Student: What surface does this minibinder cover on the DUF6745 domain-containing protein from Mycobacterium avium?

Target: MVCDTPAVLHVEAAAGQHRMHCETGPSVAWSDGWGLYTWHGTSVPRDLIETGWDVERIMAERNAEVRRCAIEKMGWDQFVLAAGLKLIDEADDPGNPGQILRLYDVPRKVLDWPVRVLVAHNATRERDGSRHTFGLTVPTDCRTAVSAAAWCFDLSEKEYRQLERAT

Starting binder: DEELLFELKEIIKEAAENNDYSAFFYFFNKFSMRYMAMKKNGIKLSKKAKSAYKYARRLTRDVLIKLFKENQ

Predicted complex (target, then binder):
């Protein structure tokens, strides 16, 4: 096999391994215009990286890991609204003032397993208008947003509510 | 099968140490879903696997604290 040296190479490193990853363009590309597109080591279609997918395209994707990549690129806050996921509960985070927690049902077909997702974001926007958001998958027996947060810390809800500051 | 859980735990740990929040949440969710699926399917998880999962969940506290401080 004979290959040119890539003109573009984007990698991330963890646990002694390097994985190709780029959120905005090809993770590997050659001067002749060929490129590979990856999200945290998962090979994905070019248009996912360069434009992103809407919910209809995400749900048409048969590879669950690619669907996860697409959801992460869209952002959980946008995905739960666009896909119309059922809001189970919403609460201020007792451990992190200024953070709003929202718990959503995630049907099996979305991630190939019935889970809930705890979506958290700052109530305060960044100067450029953006907000940091993230989603944490939790068991479906988490019935409130705060109980889901407690589960993530391996605490009971009572123990979690006793935290008065971020810990 | 448990070897993947141990590999993901190390990836999650390094992502947290590097403040790579995108990687952290991506791999934590991947770890969490695999662990929950194994448990739900009746797979007997070793003590080492259960400890790895508890470690990953507790690390979330540290990541959230860092993330909020960087957004203040």
């Amino acid at each position: 096999m004979v290959c040119d040296t890539p003109a573009v190479l984007h990698v991330e490193a963890a646990a002694g391994q390097h994985r190709m990853h780029c959120e905005t363009g090809p993770s590997v590309a050659w001067s002749d215009g060929w490129g590979l597109y990856t999200w945290h080591g998962t090979s994905v279609p070019r248009d996912l990286i360069e434009t992103g997918w809407d919910v209809e395209r995400i749900m048409a994707e048969r590879n669950a890991e690619v669907r996860r990549c697409a959801i992460e690129k869209m952002g959980w806050d946008q995905f739960v609204l666009a896909a119309g996921l059922k809001l189970i509960d919403e609460a201020d985070d007792p451990g992190n003032p200024g953070q709003i927690l929202r718990l959503y049902d995630v049907p099996r077909k979305v991630l190939d397993w019935p889970v809930r997702v705890l979506v958290a974001h700052n109530a305060t926007r960044e100067r450029d208008g953006s907000r940091h958001t993230f989603g944490l998958t939790v068991p479906t027996d988490c019935r409130t947003a705060v109980s889901a947060a407690a589960w993530c810390f391996d605490l009971s809800e009572k123990e979690y509510r006793q935290l008065e500051r971020a810990t | 099968d448990e070897e993947l859980l141990f590999e993901l735990k190390e990836i999650i740990k390094e992502a947290a140490e590097n403040n790579d929040y995108s990687a952290f949440f991506y791999f934590f969710n991947k770890f969490s879903m695999r662990y929950m699926a194994m448990k739900k399917n009746g797979i007997k998880l070793s003590k080492k696997a259960k400890s790895a999962y508890k470690y990953a969940r507790r690390l979330t506290r540290d990541v959230l604290i860092k993330l909020f401080k960087e957004n203040q």

Tutor: Binder helix 2 runs from a patch around target W39, H40 and R68 across the strand from F134 to V138. Helix 3 covers target W151 to D154. All structures and binding changes here are computed predictions, not measurements.

Student: Which way does N18E/Y26F shift affinity?

Tutor: Likely upward, making this mutant the incumbent, our best so far. Binder F26 loses tyrosine's hydrogen bond to target E65 but stays against W39, H40, R68 and C69, adding E72 and a backbone hydrogen bond to R68. A plain ring may suit this patch, though the peripheral N18E could contribute.

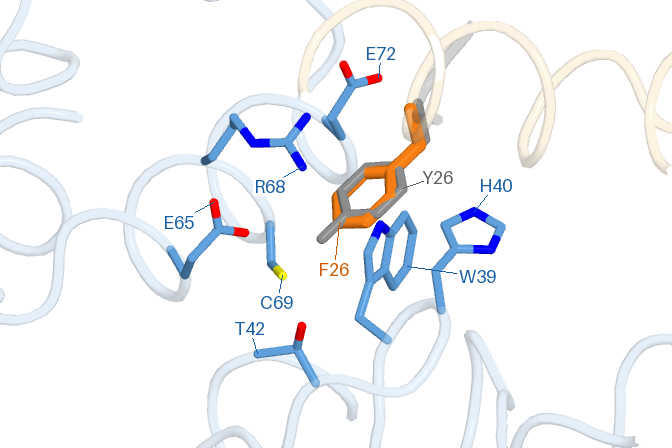
Y26F beside target W39, H40, E65 and R68, with the old side chain gray, the new orange and target residues blue. The close-ups each come from a single predicted structure, whose polar contacts are dashed; the text follows the consensus of the predictions, so the two can differ.

Student: Would E14P/N41L make the binder better?

Tutor: Probably not; it looks far worse. Proline loses glutamate's hydrogen bond to the backbone of target A15 and may distort helix 1, although binder L41 settles against target W113.

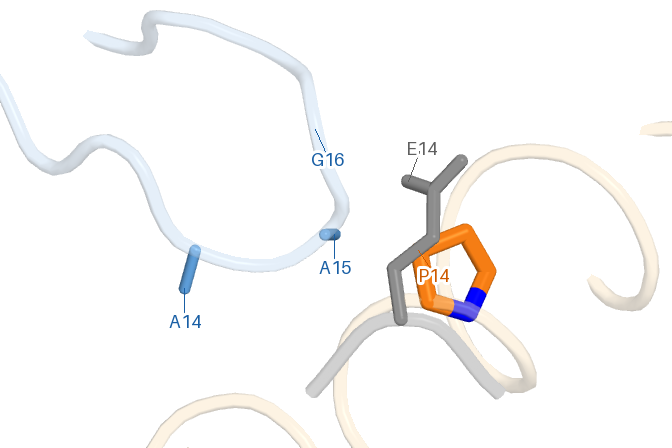
E14P beside target A14 and A15.

Student: With F25L/K30R/L64S, does the binder hold on differently?

Tutor: Yes, its predicted hold is far weaker, and it shifts. Binder residue 25 leaves target F134 and L136, the new arginine nears like-charged target R19, and serine keeps only F153 of leucine's hydrophobic target partners.

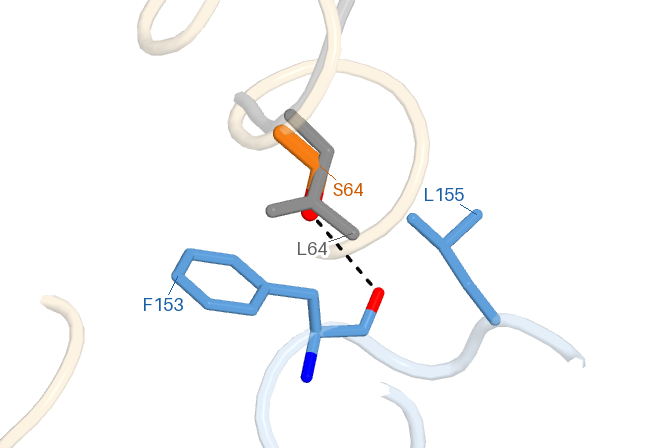
L64S near target F153 and L155, with the old binder laid onto the new pose.

Student: Is D20E/R57I/R61Q/L67A likely to gain or lose affinity?

Tutor: Likely to lose a lot; no reliable binding arrangement emerges. Removing the arginines that bond to target W151, F153 and D154 may be responsible.

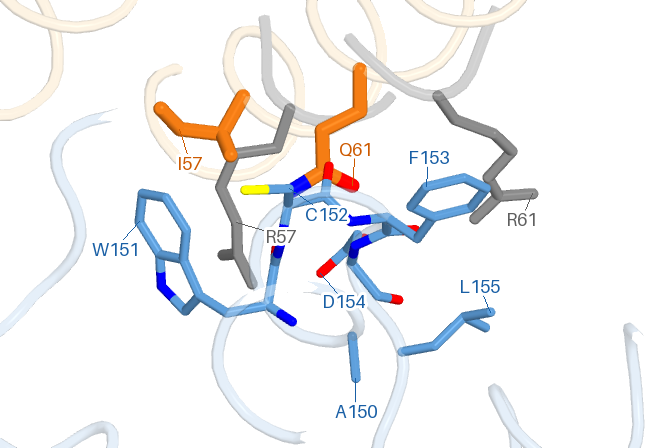
R61Q and R57I near target W151, F153 and D154, laid onto the earlier pose.

Student: Predict how F27L/N29F/Q72D shifts affinity.

Tutor: Likely sharply downward, with no convincing placement. Binder N29 hydrogen-bonds to the target backbone at G135 and T137, which a phenylalanine side chain cannot do. The binder also gives up its ring against target R19 and H40.

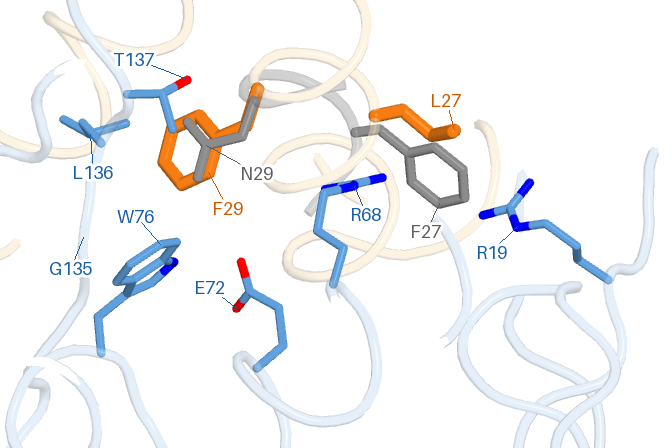
N29F and F27L near target R19, G135 and T137, laid onto the earlier pose.

Student: Would S32F/I65F/L67I/F68M improve it?

Tutor: Probably, yes; this becomes the incumbent. In a shifted pose, binder F32 trades serine's hydrogen bond for packing against target T137, V138, P139 and W151. Binder F65 adds target L163, while I67 moves to target T124 and M68 to target G95 and F153. Greater hydrophobic coverage plausibly helps, but no mutation earns sole credit.

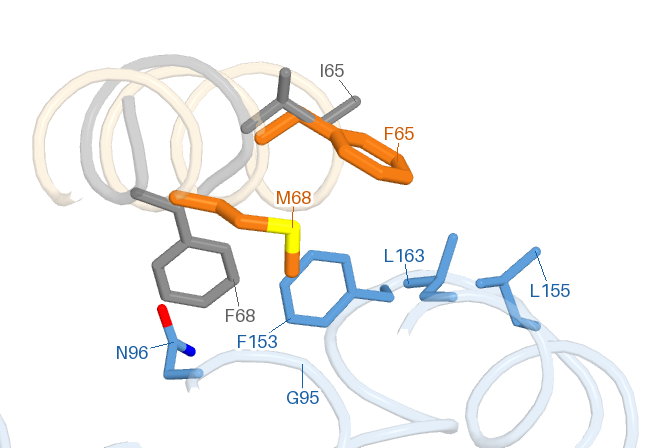
F68M and I65F near target G95, F153 and L163, with the old binder laid onto the new pose.

Student: Does A15D/A37M change its hold?

Tutor: Yes, the expected hold is far weaker, with no dependable pose. Binder A37 rests against target W113, where methionine may not fit. Binder A15 has no steady target partner, but aspartate might destabilize its helix.

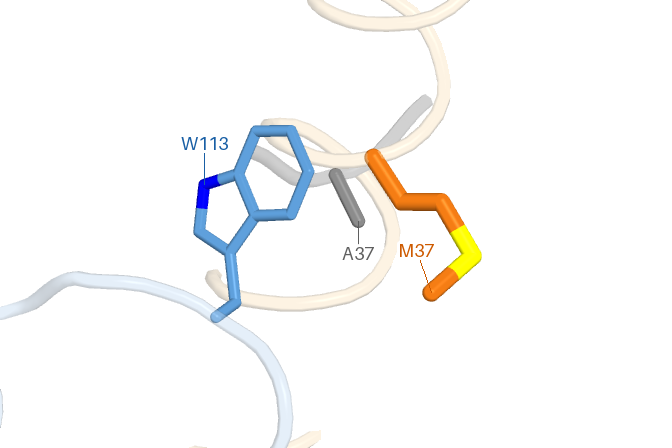
A37M beside target W113, laid onto the earlier pose.

Student: Assess E18Y/F26N for affinity.

Tutor: Likely a large loss. Binder N26 hydrogen-bonds to target E72 but abandons W39, R68 and C69, suggesting that a polar bond cannot replace the ring. Binder Y18 finds no lasting contact.

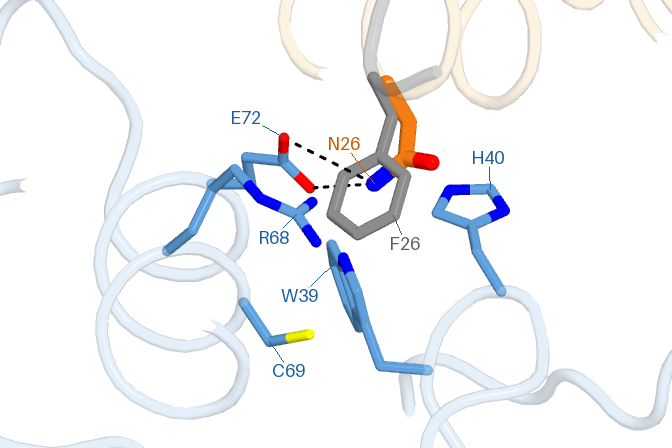
F26N among target W39, H40, R68, C69 and E72.

Student: In which direction does R61K/L64A move affinity?

Tutor: Likely far downward. Alanine loses leucine's contact with target C152, and lysine leans on target L155 rather than F153. The binder shifts, perhaps because helix 3 lacks hydrophobic support.

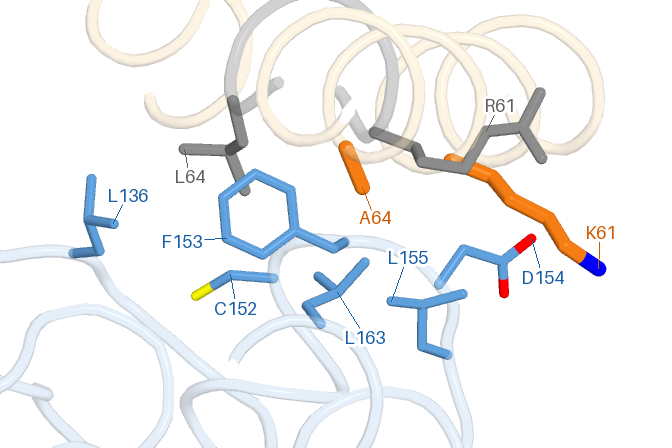
R61K and L64A near target C152, F153 and L155.

Student: Would F27H/M33T/T60Q make a better binder?

Tutor: Probably, yes; it is the new incumbent. Binder H27 leaves target R19 and adds a hydrogen bond to the H40 backbone. Binder T33 exchanges packing on target L111, W113 and V115 for a hydrogen bond to R68, while binder Q60 only grazes the surface. The new bonds may help, but their effects aren't separated.

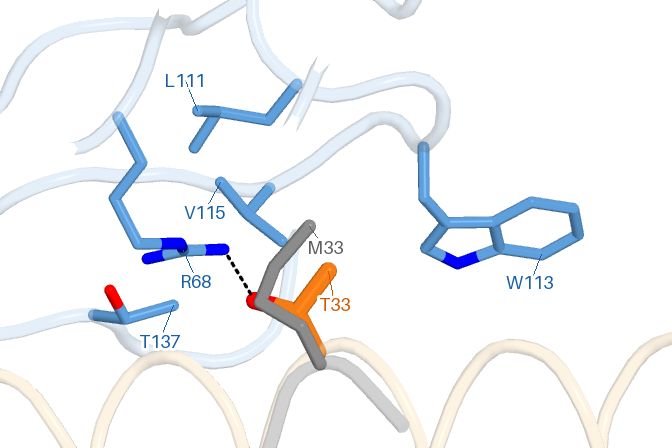
M33T near target R68, L111, W113 and V115.

Student: If we swap in I11K/H27Y/N29D/F65M, does the hold change?

Tutor: Yes, it is predicted to weaken. Binder D29 loses asparagine's bonds to the target backbone and sits near negatively charged target E72. That may outweigh tyrosine's new bonds to target E12 and R19. Lysine scarcely reaches target R19, and methionine keeps phenylalanine's partners.

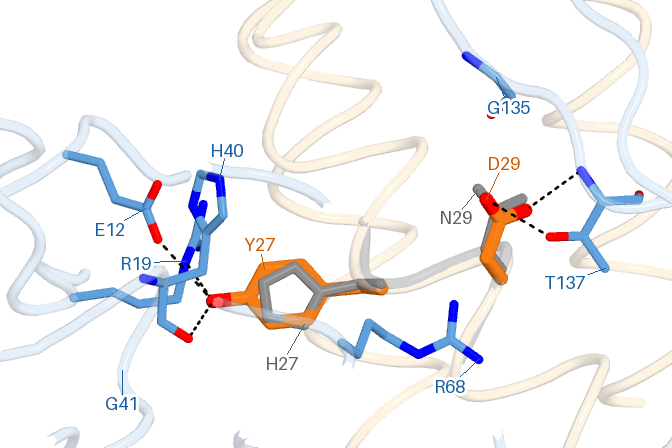
N29D and H27Y near target E12, R19, G135 and T137.

Student: Does E14I/M36L gain or lose affinity?

Tutor: Likely neither, so the incumbent stays. Binder residue 14 remains marginal, and leucine's closer contact with target W113 brings no evident benefit.

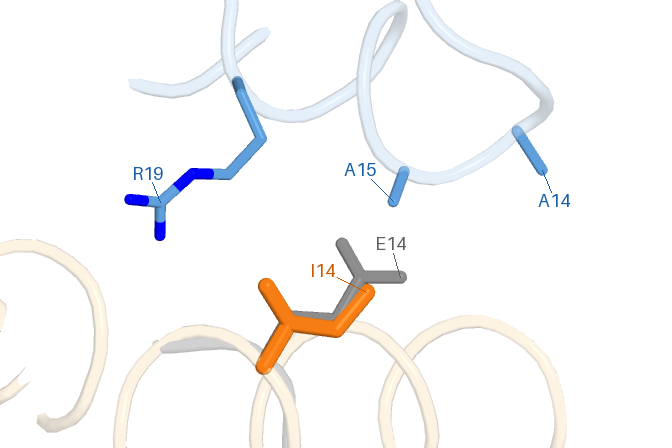
E14I near target A14, A15 and R19.

Student: Where does I11Y/A37S/R57D/F65V send affinity?

Tutor: Likely steeply downward, in a different pose. Aspartate removes the salt bridge to target D154 and might repel it. The other mutated positions lose their packing against target R19, W113, F153 and L163.

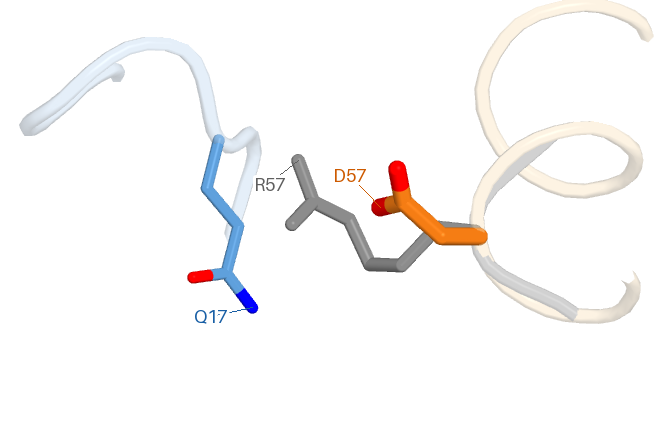
R57D near target Q17, with the old binder laid onto the new pose.

Student: Would T33D/R57Y/Q72E be an improvement?

Tutor: Probably not; it looks far worse and cannot be placed with confidence. Tyrosine cannot reproduce arginine's salt bridge to target D154, a plausible cause, though two acidic residues arrive with it.

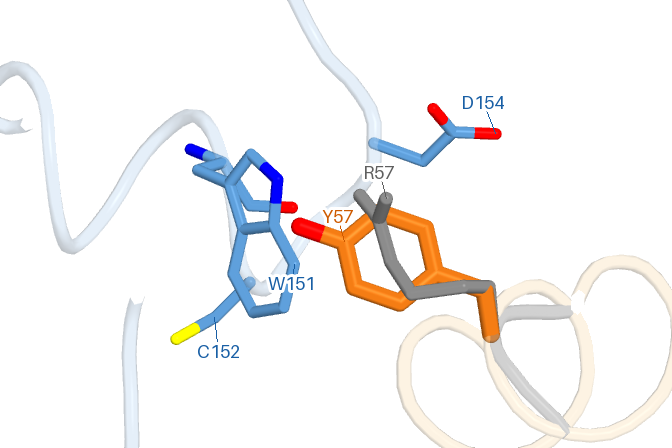
R57Y near target W151, C152 and D154, laid onto the earlier pose.

Student: Does E18Y/F25I/Y53K/Q60R hold on any differently?

Tutor: Yes, its modelled hold is weaker, in another pose. Binder Y18 lies against target E12 to A14 and R19, and binder R60 pairs with target D154. However, binder residue 25 loses target F134, which may matter more.

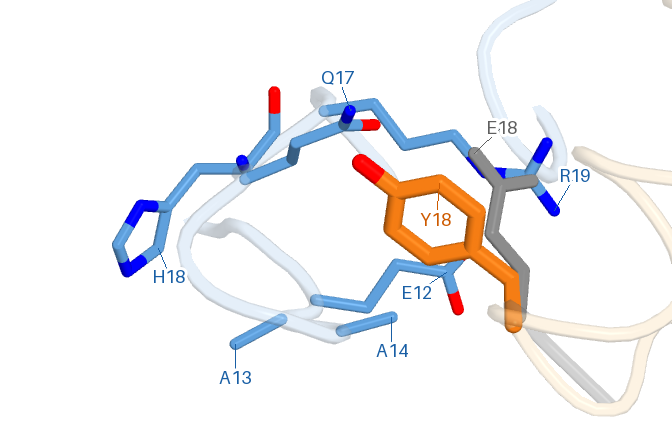
E18Y near target E12, A13, A14 and R19, with the old binder laid onto the new pose.

Student: Should E18Q/R61V gain or lose affinity?

Tutor: Affinity probably holds, and the incumbent remains. Valine keeps arginine's packing against target F153 and D154, so that charge seems dispensable. Glutamine adds contact with target A13.

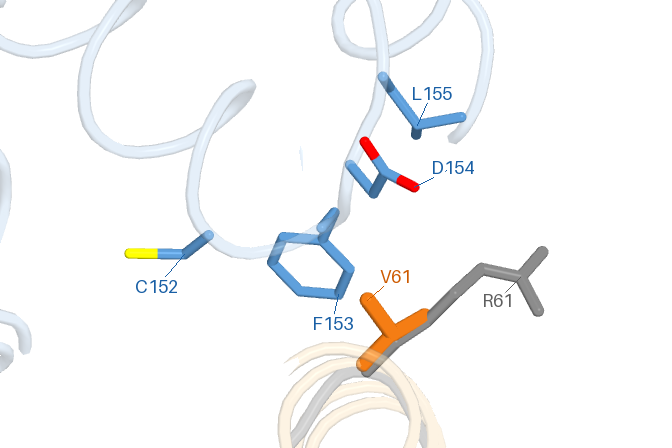
R61V beside target F153 and D154.

Student: Predict the direction for E7G/L64I.

Tutor: Affinity likely drops a long way. Isoleucine keeps target C152 and F153 and adds L136, so its own contacts don't explain this. Helix 2 loses contacts with target H40 and R68, and glycine might loosen helix 1.

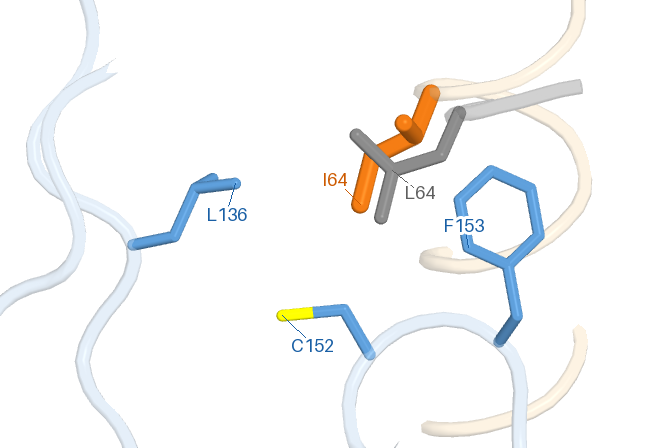
L64I beside target L136, C152 and F153.

Student: Would E18F/K30H help?

Tutor: Probably not; it looks unchanged and isn't kept. Histidine still lies against target E65 and R68 without lysine's salt bridge, while phenylalanine meets target A14 and A15. Perhaps the bridge matters little, or the changes cancel.

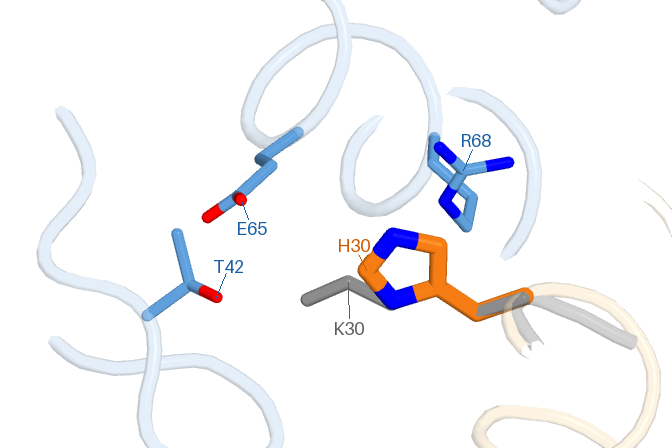
K30H near target T42, E65 and R68.

Student: Does swapping in T33I/R34L/I67M alter the hold?

Tutor: Not really; the prediction is about the same, and the incumbent stands. Binder I33 gives up the bond to target R68 for packing on L111, W113, V115 and T137, possibly an even trade. Methionine reaches target F134, while leucine has no steady partner.

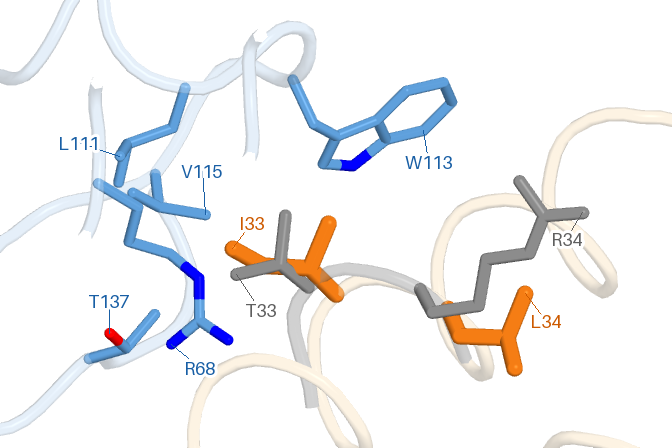
T33I and R34L near target R68, L111, W113 and V115.

Student: Which design comes out best overall?

Tutor: The one combining N18E/Y26F, S32F/I65F/L67I/F68M and F27H/M33T/T60Q. It is predicted to bind far better than the start, with a confidently modelled interface.

Final binder: DEELLFELKEIIKEAAEENDYSAFFFHFNKFFTRYMAMKKNGIKLSKKAKSAYKYARRLQRDVLFKIMKENQ

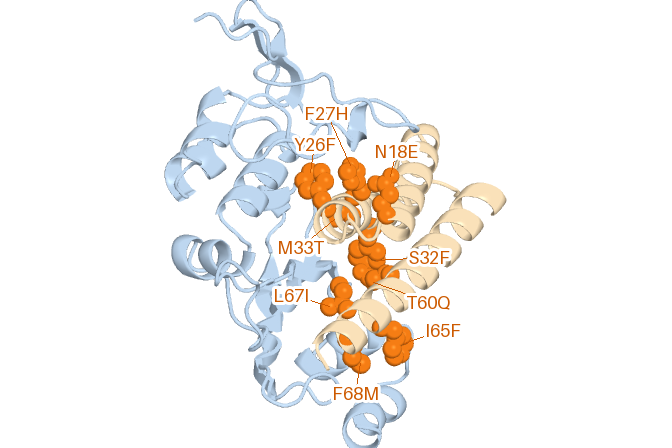
The final complex, with the target pale blue, the binder pale orange and side chains differing from the start as orange spheres.

Student: What does this target want from a binder?

Tutor: On helix 2, the predictions favor aromatic rings: F25 on target F134 and L136, F26 against target W39, H40 and R68, and F32 by target P139 and W151. Between them, neutral hydrogen bonders suit the target backbone: binder N29 at target G135 and T137, and binder H27 at target H40. On helix 3, they favor positive R57 beside target D154, and hydrophobic L64, F65 and M68 around target F153.

Binder positions 33, 36 and 61 appear more forgiving. Since mutations come in groups, individual roles remain inferences, but the predictions argue against removing the rings at binder 25 and 26, replacing N29, R57 or L64, enlarging A37, or putting proline or glycine into helix 1.